The target is a phosphopantetheine attachment site from Flavobacteriaceae.

Target sequence: MKSEELSVKSHKLWSDVLSNEKINREEDFFDQGGTSLSLIELISKTKEHFSVSLKASDFEEGLSLEIYEGLILKSMNKEPQKVV

Starting nanobody, numbered sequentially: EVQLLESGGGLVQPGGSLRLSCAASGRTFNLFAMAWFRQAPGKERELVSEITRGHRIYYADSVKGRFTISRDNSKNTLYLQMNSLKPEDTAVYYCNALEFTDDDVKQYWGQGTLVTVSS

Predicted complex (target, then binder):
Amino acid sequence: MKSEELSVKSHKLWSDVLSNEKINREEDFFDQGGTSLSLIELISKTKEHFSVSLKASDFEEGLSLEIYEGLILKSMNKEPQKVV
Amino acid sequence: EVQLLESGGGLVQPGGSLRLSCAASGRTFNLFAMAWFRQAPGKERELVSEITRGHRIYYADSVKGRFTISRDNSKNTLYLQMNSLKPEDTAVYYCNALEFTDDDVKQYWGQGTLVTVSS
Repeated sequence: MKSEELSVKSHKLWSDVLSNEKINREEDFFDQGGTSLSLIELISKTKEHFSVSLKASDFEEGLSLEIYEGLILKSMNKEPQKVV
Repeated sequence: EVQLLESGGGLVQPGGSLRLSCAASGRTFNLFAMAWFRQAPGKERELVSEITRGHRIYYADSVKGRFTISRDNSKNTLYLQMNSLKPEDTAVYYCNALEFTDDDVKQYWGQGTLVTVSS
């Protein structure tokens, strides 16, 4: 998947989950209206569309759309070393 | 596994107060969030308030300034202080907890406690 295609898909996914057309790429999910309900939906759709399992640590350290896309890109590369 | 038991519901007059409690038992240390939901007859269940492990608190607009969520980790108990109650607050109130594991997310629901606000 190309980086541009990823940005379009992830922006749409976040917009749908948060019910907001304006997503700040650097703001944390929960600071943009995220709740446990939208979090569950985000996790489910992330598995469905990208085959990535988001973890609690991903949200505790702050999860912006920009960081989210980075996690997906790392999963696609399947690096043999530690995952950040 | 987590079990949730709500208490504190009852009949109260408009303007009154109630405090709901939710006792959590089982594997409670890994809970990411705990929340109160409510469902009035003929309506969809709605999120009322939520507190996360990272100290983020959410309130629905309809309850802001009247309801206060808190959690006592030493007792594994979630609270909802409901002040200035209105007839539209009448609903069954459900406790909810969200647990993350490495491979999955799990929700746990209590059985609910009825709050009736009527003169």

All structures and binding outcomes here are computed predictions, untested by experiment.

Does p.Phe32His/p.Leu98His improve recognition of the target over the baseline, here the starting nanobody? No, predicted recognition is far worse. Binder Phe32 in CDR1 lies against target Phe30, Leu39 and Phe59, and Leu98 in CDR3 against target Ile40. The variant has no reliable pose, perhaps because polar histidines suit these hydrophobic partners poorly.

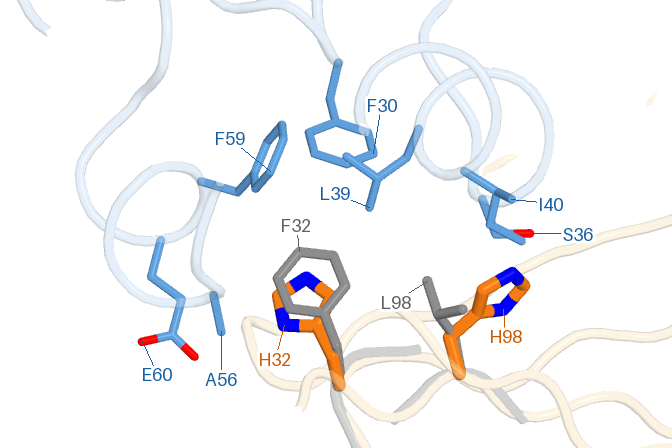
p.Phe32His/p.Leu98His on the baseline pose near target Phe30, Leu39 and Ile40, with old side chains gray, new ones orange and target residues blue. Throughout, dashed lines are the polar contacts of just the one model drawn; some don't hold up in repeat predictions, and the text doesn't count them.

How does p.Phe32Tyr/p.Arg56Ser/p.Phe100Leu affect affinity? Predicted affinity hardly changes, so the baseline stays. Binder Tyr32 keeps target Phe30 and Leu39 but loses Phe59. In CDR2, Ser56 trades salt bridges to target Asp28 and Asp31 for a hydrogen bond to Asp31. In CDR3, phenylalanine at 100 covers target Leu39, Ile43, Lys55, Ala56 and Phe59, whereas leucine reaches only Ala56 and Phe59. A new hydrogen bond from binder Asp102 to the target Ala56 backbone may compensate.

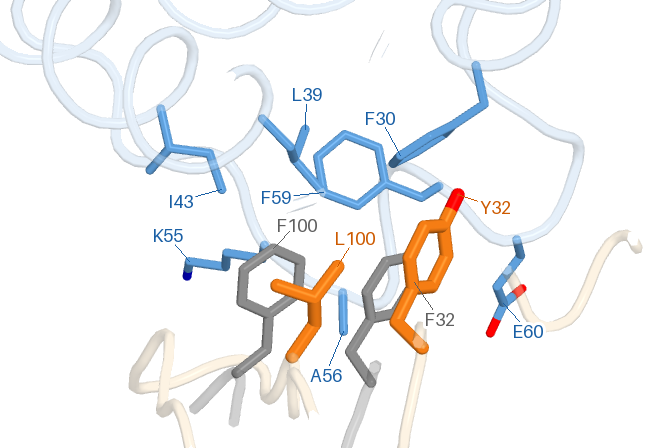
p.Phe100Leu/p.Phe32Tyr near target Phe30, Leu39, Ala56 and Phe59.

Might p.Glu50Pro/p.Arg53Asn be expected to bind more poorly? Yes, much poorer binding is expected. In CDR2, binder Glu50 rests on target Thr35 and Ser36, hydrogen-bonding to the serine and its backbone, while Arg53 pairs with target Glu60. Proline cannot supply those bonds and asparagine has no charge, which may explain why no dependable pose emerges.

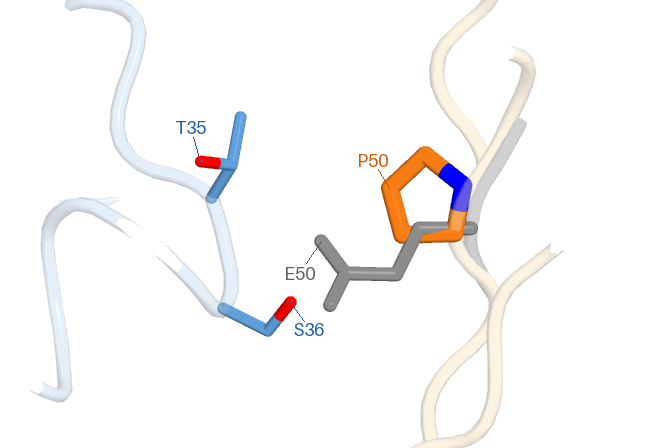
p.Glu50Pro on the baseline pose beside target Thr35 and Ser36.

Is it true that p.Phe32Ile/p.Glu50Gln would impair recognition? True, predicted recognition is severely impaired, and the pose is uncertain. Binder Ile32 lacks the ring that met target Phe30 and Phe59. Gln50 keeps glutamate's shape but loses its charge, plausibly a poorer match for target Ser36 at the start of a helix. Either could be responsible.

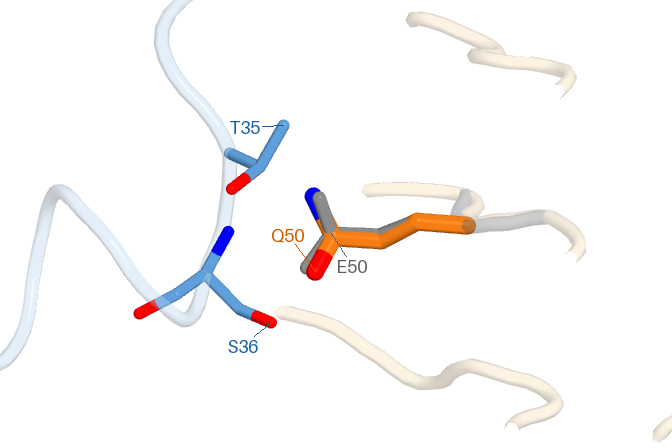
p.Glu50Gln on the baseline pose beside target Thr35 and Ser36.

Does p.Phe32Leu/p.Asp102Tyr help or hurt? It hurts predicted binding greatly. Binder Asp102 in CDR3 only grazes target Lys55, so it has little contact to lose. Leucine may fail to replace the Phe32 ring, or tyrosine may disturb the loop; no trustworthy pose is available to decide.

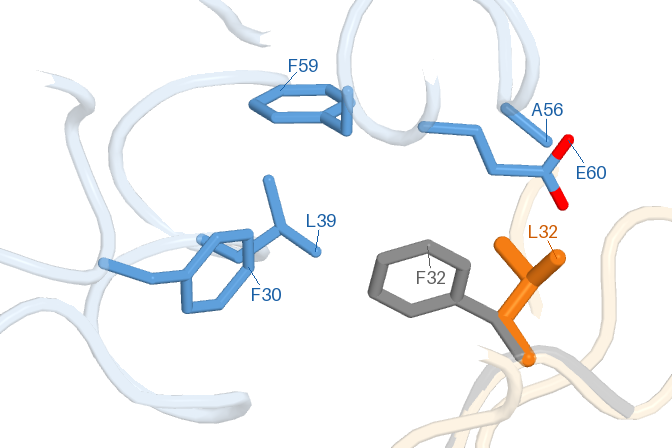
p.Phe32Leu on the baseline pose near target Phe30, Leu39 and Phe59.

With p.Asp102Trp/p.Gln107Val, does the binder become less sticky? Yes, it is predicted to be far less sticky, with no settled pose. Valine in CDR3 may be too short to reach target Ile40 as Gln107 does. This is also another failure with a bulky ring at binder position 102, though that change is never tested alone.

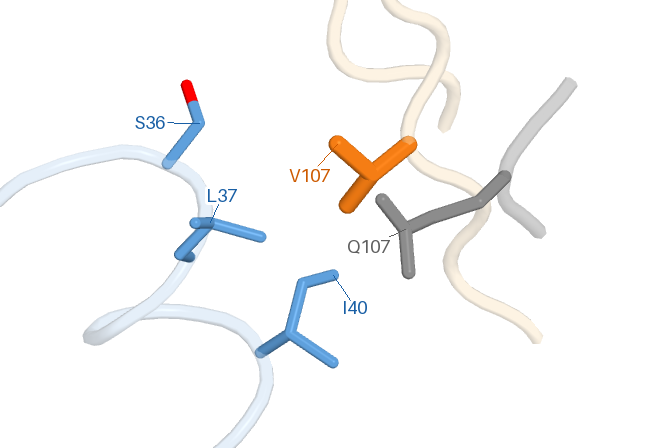
p.Gln107Val near target Ser36, Leu37 and Ile40.

Does p.Glu50Thr/p.Phe100Tyr improve recognition? No, predicted recognition worsens, and the pose is unreliable. Binder Thr50, short and neutral, probably cannot reproduce glutamate's bonds to target Ser36. Tyr100 also brings a hydroxyl to the largely hydrophobic patch around target Leu39, Ile43 and Phe59.

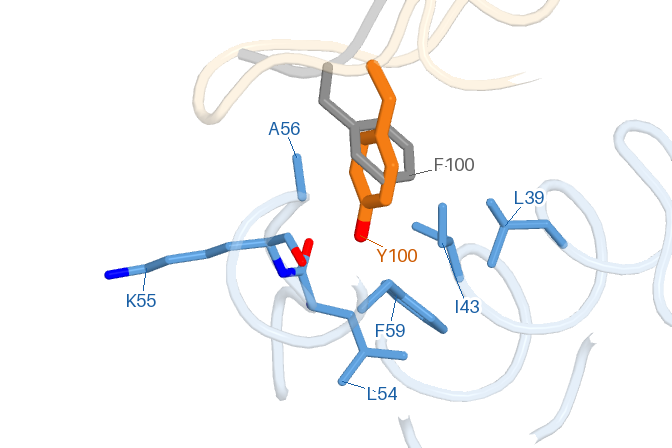
p.Phe100Tyr near target Leu39, Ile43, Ala56 and Phe59.

What does p.Phe100Val/p.Val105Trp do to affinity? It has no discernible predicted effect, and the baseline stands. Binder Val100 retains only target Ala56. However, CDR3 position 105, which merely brushed target Ile43, now covers the whole former Phe100 patch and hydrogen-bonds to the target Leu54 backbone. Binder Asp103 also gains target Ser53. One ring apparently stands in for the other.

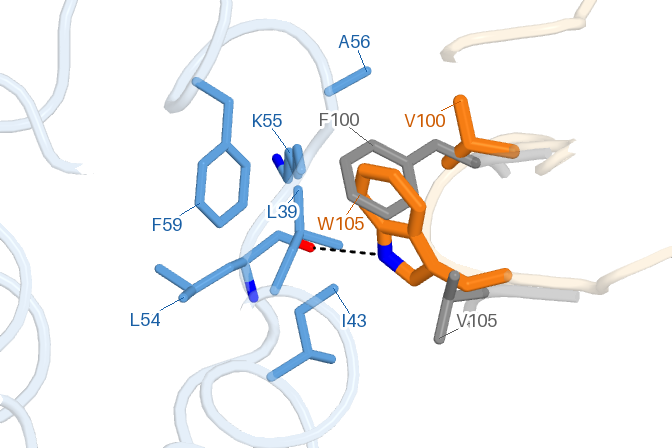
p.Val105Trp/p.Phe100Val near target Leu39, Ile43, Leu54 and Phe59.

Might p.Phe32Thr/p.Arg56Leu bind more poorly? Yes, poorer binding is expected, with no convincing pose. Binder Thr32 offers little surface to target Phe30, Leu39 and Phe59. Leu56 can neither pair with target Asp31 as arginine does nor hydrogen-bond to it as serine did, so both mutations are plausible causes.

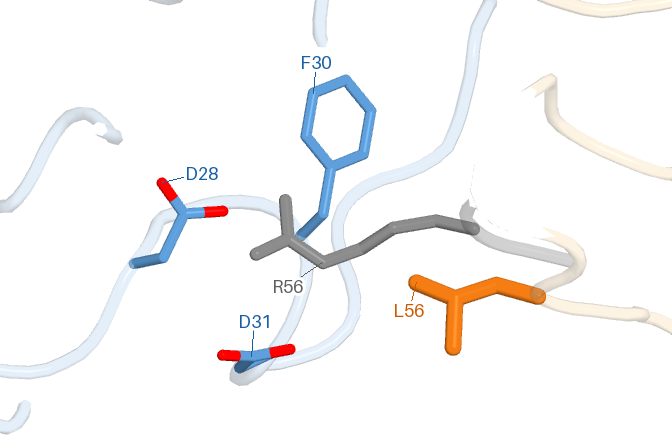
p.Arg56Leu near target Asp28, Phe30 and Asp31.

Is it true that p.Tyr58Lys/p.Leu98Arg would impair recognition? True, predicted recognition drops sharply. Binder Tyr58 in CDR2 leans on target Thr35, and Leu98 on target Ile40. Both become flexible, charged side chains, probably ill suited to such close packing, and the variant cannot be placed reliably.

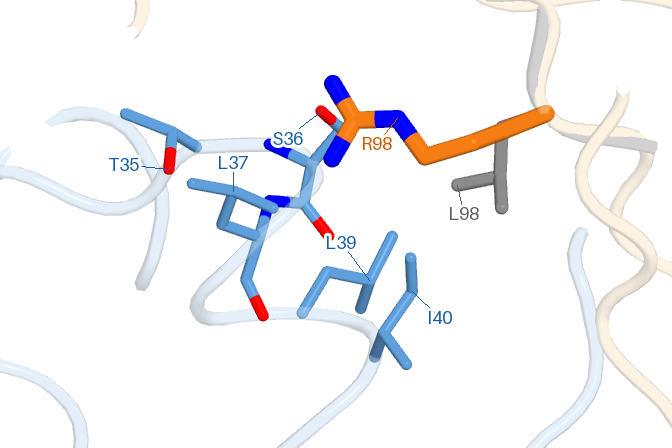
p.Leu98Arg on the baseline pose near target Ser36, Leu39 and Ile40.

Does p.Phe32Met/p.Leu98Arg help or hurt? It hurts predicted binding badly, again leaving the pose unresolved. Binder Met32 stays hydrophobic but has no ring for target Phe30. The repeated failure with Arg98 suggests that a charge beside target Ile40 is costly, without proving it.

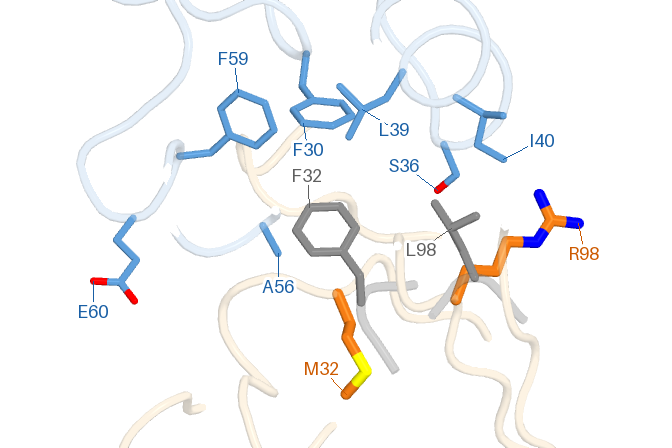
p.Leu98Arg/p.Phe32Met near target Phe30, Leu39, Ile40 and Phe59.

With p.Phe32Tyr/p.Arg53Pro/p.Phe100Leu, does the binder become less sticky? Yes, less sticky by prediction. Binder Tyr32 and Leu100 make the same reduced contacts that were tolerated alongside Ser56. Pro53 gives up the salt bridge to target Glu60 and finds no lasting partner. It is the likeliest culprit, perhaps because proline also constrains CDR2.

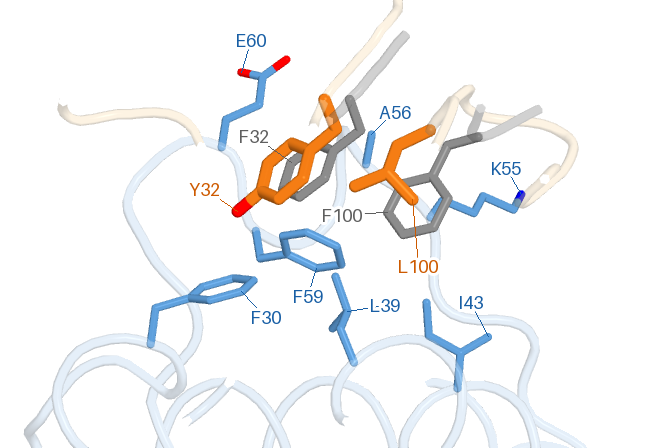
p.Phe100Leu/p.Phe32Tyr near target Phe30, Leu39, Ala56 and Phe59.

Does p.Phe100Met/p.Val105Met/p.Gln107Tyr improve recognition? No, predicted recognition is about the same, and the baseline is kept. Binder Met100 holds target Leu39, Ala56 and Phe59, while Met105 takes over Ile43. Tyr107 keeps target Ile40, adds Leu37 and hydrogen-bonds to Ser36, and binder Asp102 bonds to the target Ala56 backbone. These gains seem only to balance the lost ring.

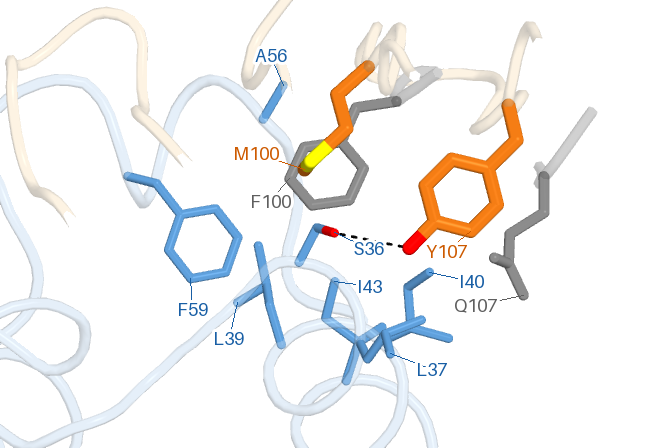
p.Phe100Met/p.Gln107Tyr near target Ser36, Leu37, Ile40 and Phe59.

How does p.Asn30Ser/p.Thr52Asn/p.Phe100Leu affect affinity? Predicted affinity increases, and this variant becomes the baseline. Binder position 30 in CDR1 has no stable contact before or after. Position 52 in CDR2, previously free, now just brushes target Phe30, while Leu100 again keeps only target Ala56 and Phe59. These contacts do not explain the gain.

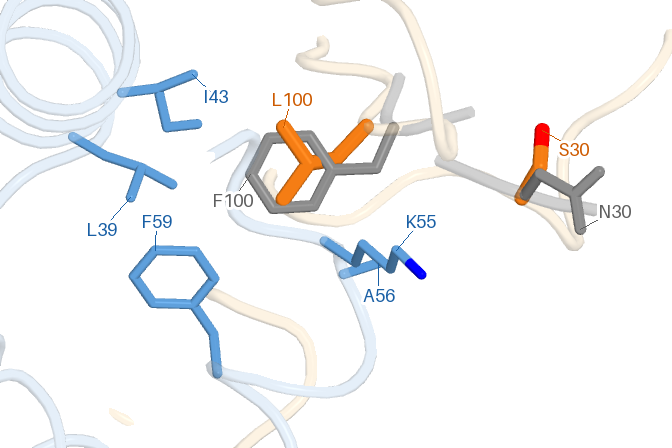
p.Phe100Leu/p.Asn30Ser, with target Leu39, Ile43, Ala56 and Phe59.

Might p.Phe32Tyr/p.Asn52Arg/p.Tyr58Ile bind more poorly than this baseline? Yes, poorer binding is expected. Binder Arg52 settles against target Phe30, but Tyr32 loses target Phe59, and Ile58 only skims target Gly34 and Thr35. Binder Arg56 also loses its salt bridge to target Asp28 and its packing on Phe30 and Asp31. A second arginine may be displacing its neighbor.

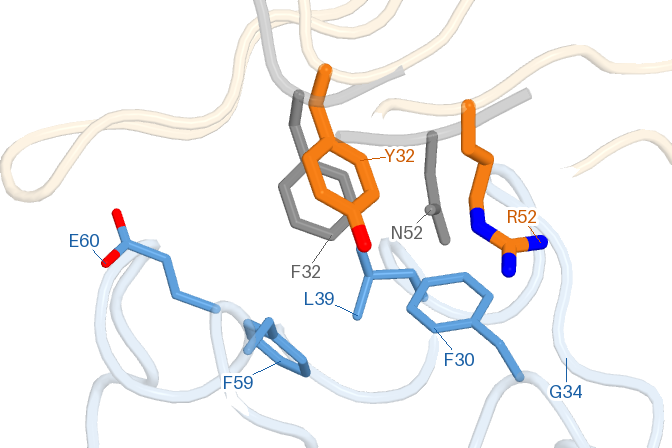
p.Phe32Tyr/p.Asn52Arg near target Phe30, Gly34, Leu39 and Phe59.

Is it true that p.Phe32Trp/p.Tyr58Arg would impair recognition? True, the predicted impairment is large. Binder Trp32 keeps only target Phe30, perhaps being too bulky to fit against Leu39 and Phe59. Arg58 leaves target Thr35 to lie on Phe30 and hydrogen-bond to its backbone, while binder Arg56 stops packing against target Asp31. The new bond apparently cannot repay these losses.

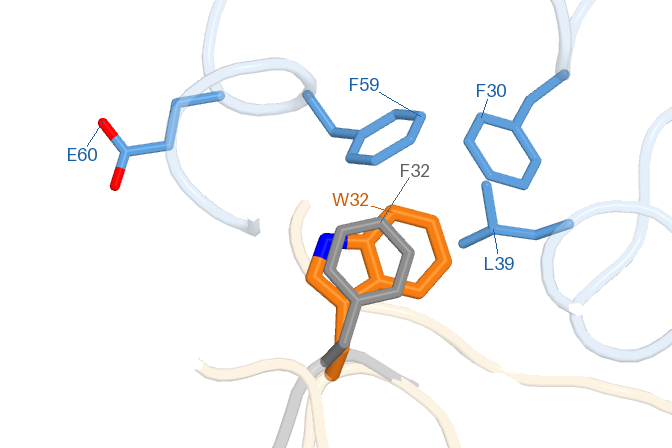
p.Phe32Trp near target Phe30, Leu39 and Phe59.

Does p.Asp104Gly/p.Val105Tyr help or hurt? It helps predicted binding and is carried forward as the baseline. Binder Asp104 in CDR3, salt-bridged to target Lys47 at the start, has no stable partner by this stage; glycine lightly touches target Ile43 and Leu54. Position 105 shifts from target Ile43 to Ile40. Binder Leu100 gains target Leu39, and the Asp103 backbone hydrogen-bonds to target Lys47. Glycine's flexibility and tyrosine's broad ring may together seat the loop better.

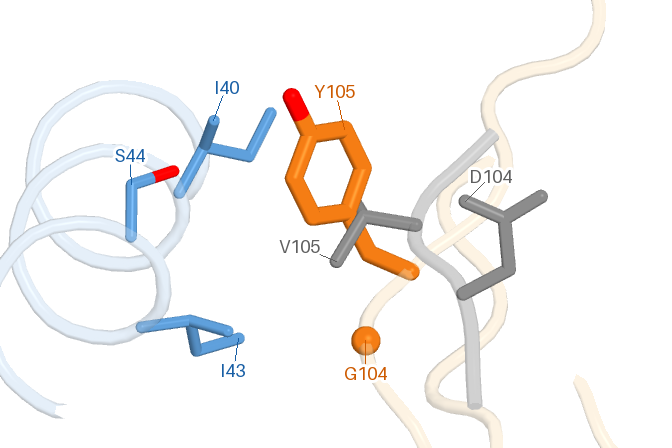
p.Val105Tyr/p.Asp104Gly near target Ile40, Ile43 and Ser44.

With p.Arg53Leu/p.His55Gly, does the binder become less sticky? No, it is predicted to be stickier, and both mutations are kept. Binder Arg53 by now only grazes target Ala56, whereas leucine nestles against target Phe30. Position 55 makes no stable contact either way, but glycine may let CDR2 reshape. Binder Asn52 now lies on target Phe30 and hydrogen-bonds to the Phe30 and Gly34 backbones. This seems to outweigh binder Phe32 losing target Phe30 and Leu39, and binder Arg56 losing target Asp28.

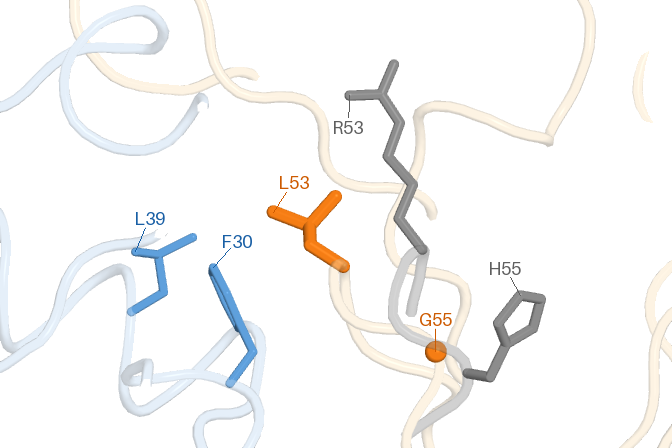
p.Arg53Leu/p.His55Gly near target Phe30 and Leu39, with the parent binder laid onto the variant's pose.

The best design carries p.Asn30Ser/p.Thr52Asn/p.Arg53Leu/p.His55Gly/p.Phe100Leu/p.Asp104Gly/p.Val105Tyr. It has a confidently modelled interface and is predicted to bind far better than the starting nanobody.

Final sequence: EVQLLESGGGLVQPGGSLRLSCAASGRTFSLFAMAWFRQAPGKERELVSEINLGGRIYYADSVKGRFTISRDNSKNTLYLQMNSLKPEDTAVYYCNALELTDDGYKQYWGQGTLVTVSS

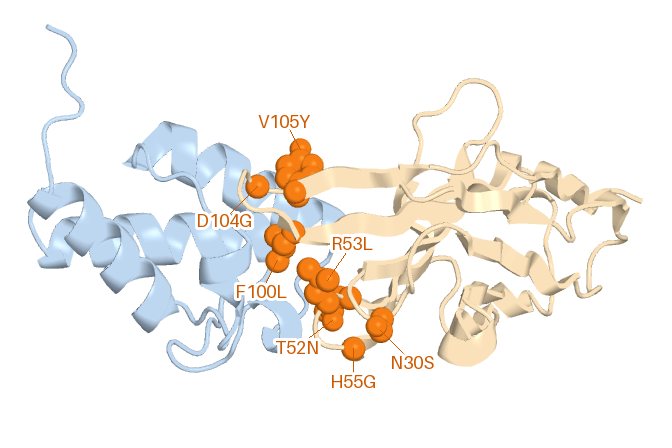
The final complex, with the target pale blue, the binder pale orange and side chains that differ from the start as orange spheres.

The predictions favor hydrophobic cover for the target's helices. Binder Leu98, Tyr105 and Gln107 surround target Ile40, with Tyr105 also reaching Ile43. Binder Leu100 covers target Leu39, Ala56 and Phe59, and framework Phe37 and Leu47 meet target Leu37. Several nonpolar side chains serve at position 100, the smallest when a neighbor fills the gap.

Around this core, the predictions favor binder Glu50 bonding to target Ser36, Tyr58 against target Thr35, and Leu53 against target Phe30. They also favor hydrogen bonds to the target's backbone, from binder Asn52 to Phe30 and Gly34, Arg56 to Asp31, and Thr101 to Ala56. None of the starting salt bridges survives.

Every variant that replaces binder Glu50 or Tyr58, puts a polar or charged residue at 98, a bulky ring at 102 or proline at 53 fares worse in prediction. So does every replacement of Phe32 except one tyrosine variant, although Phe32 finally recedes from the interface. These changes are best avoided, with the caution that each is tested only alongside other mutations.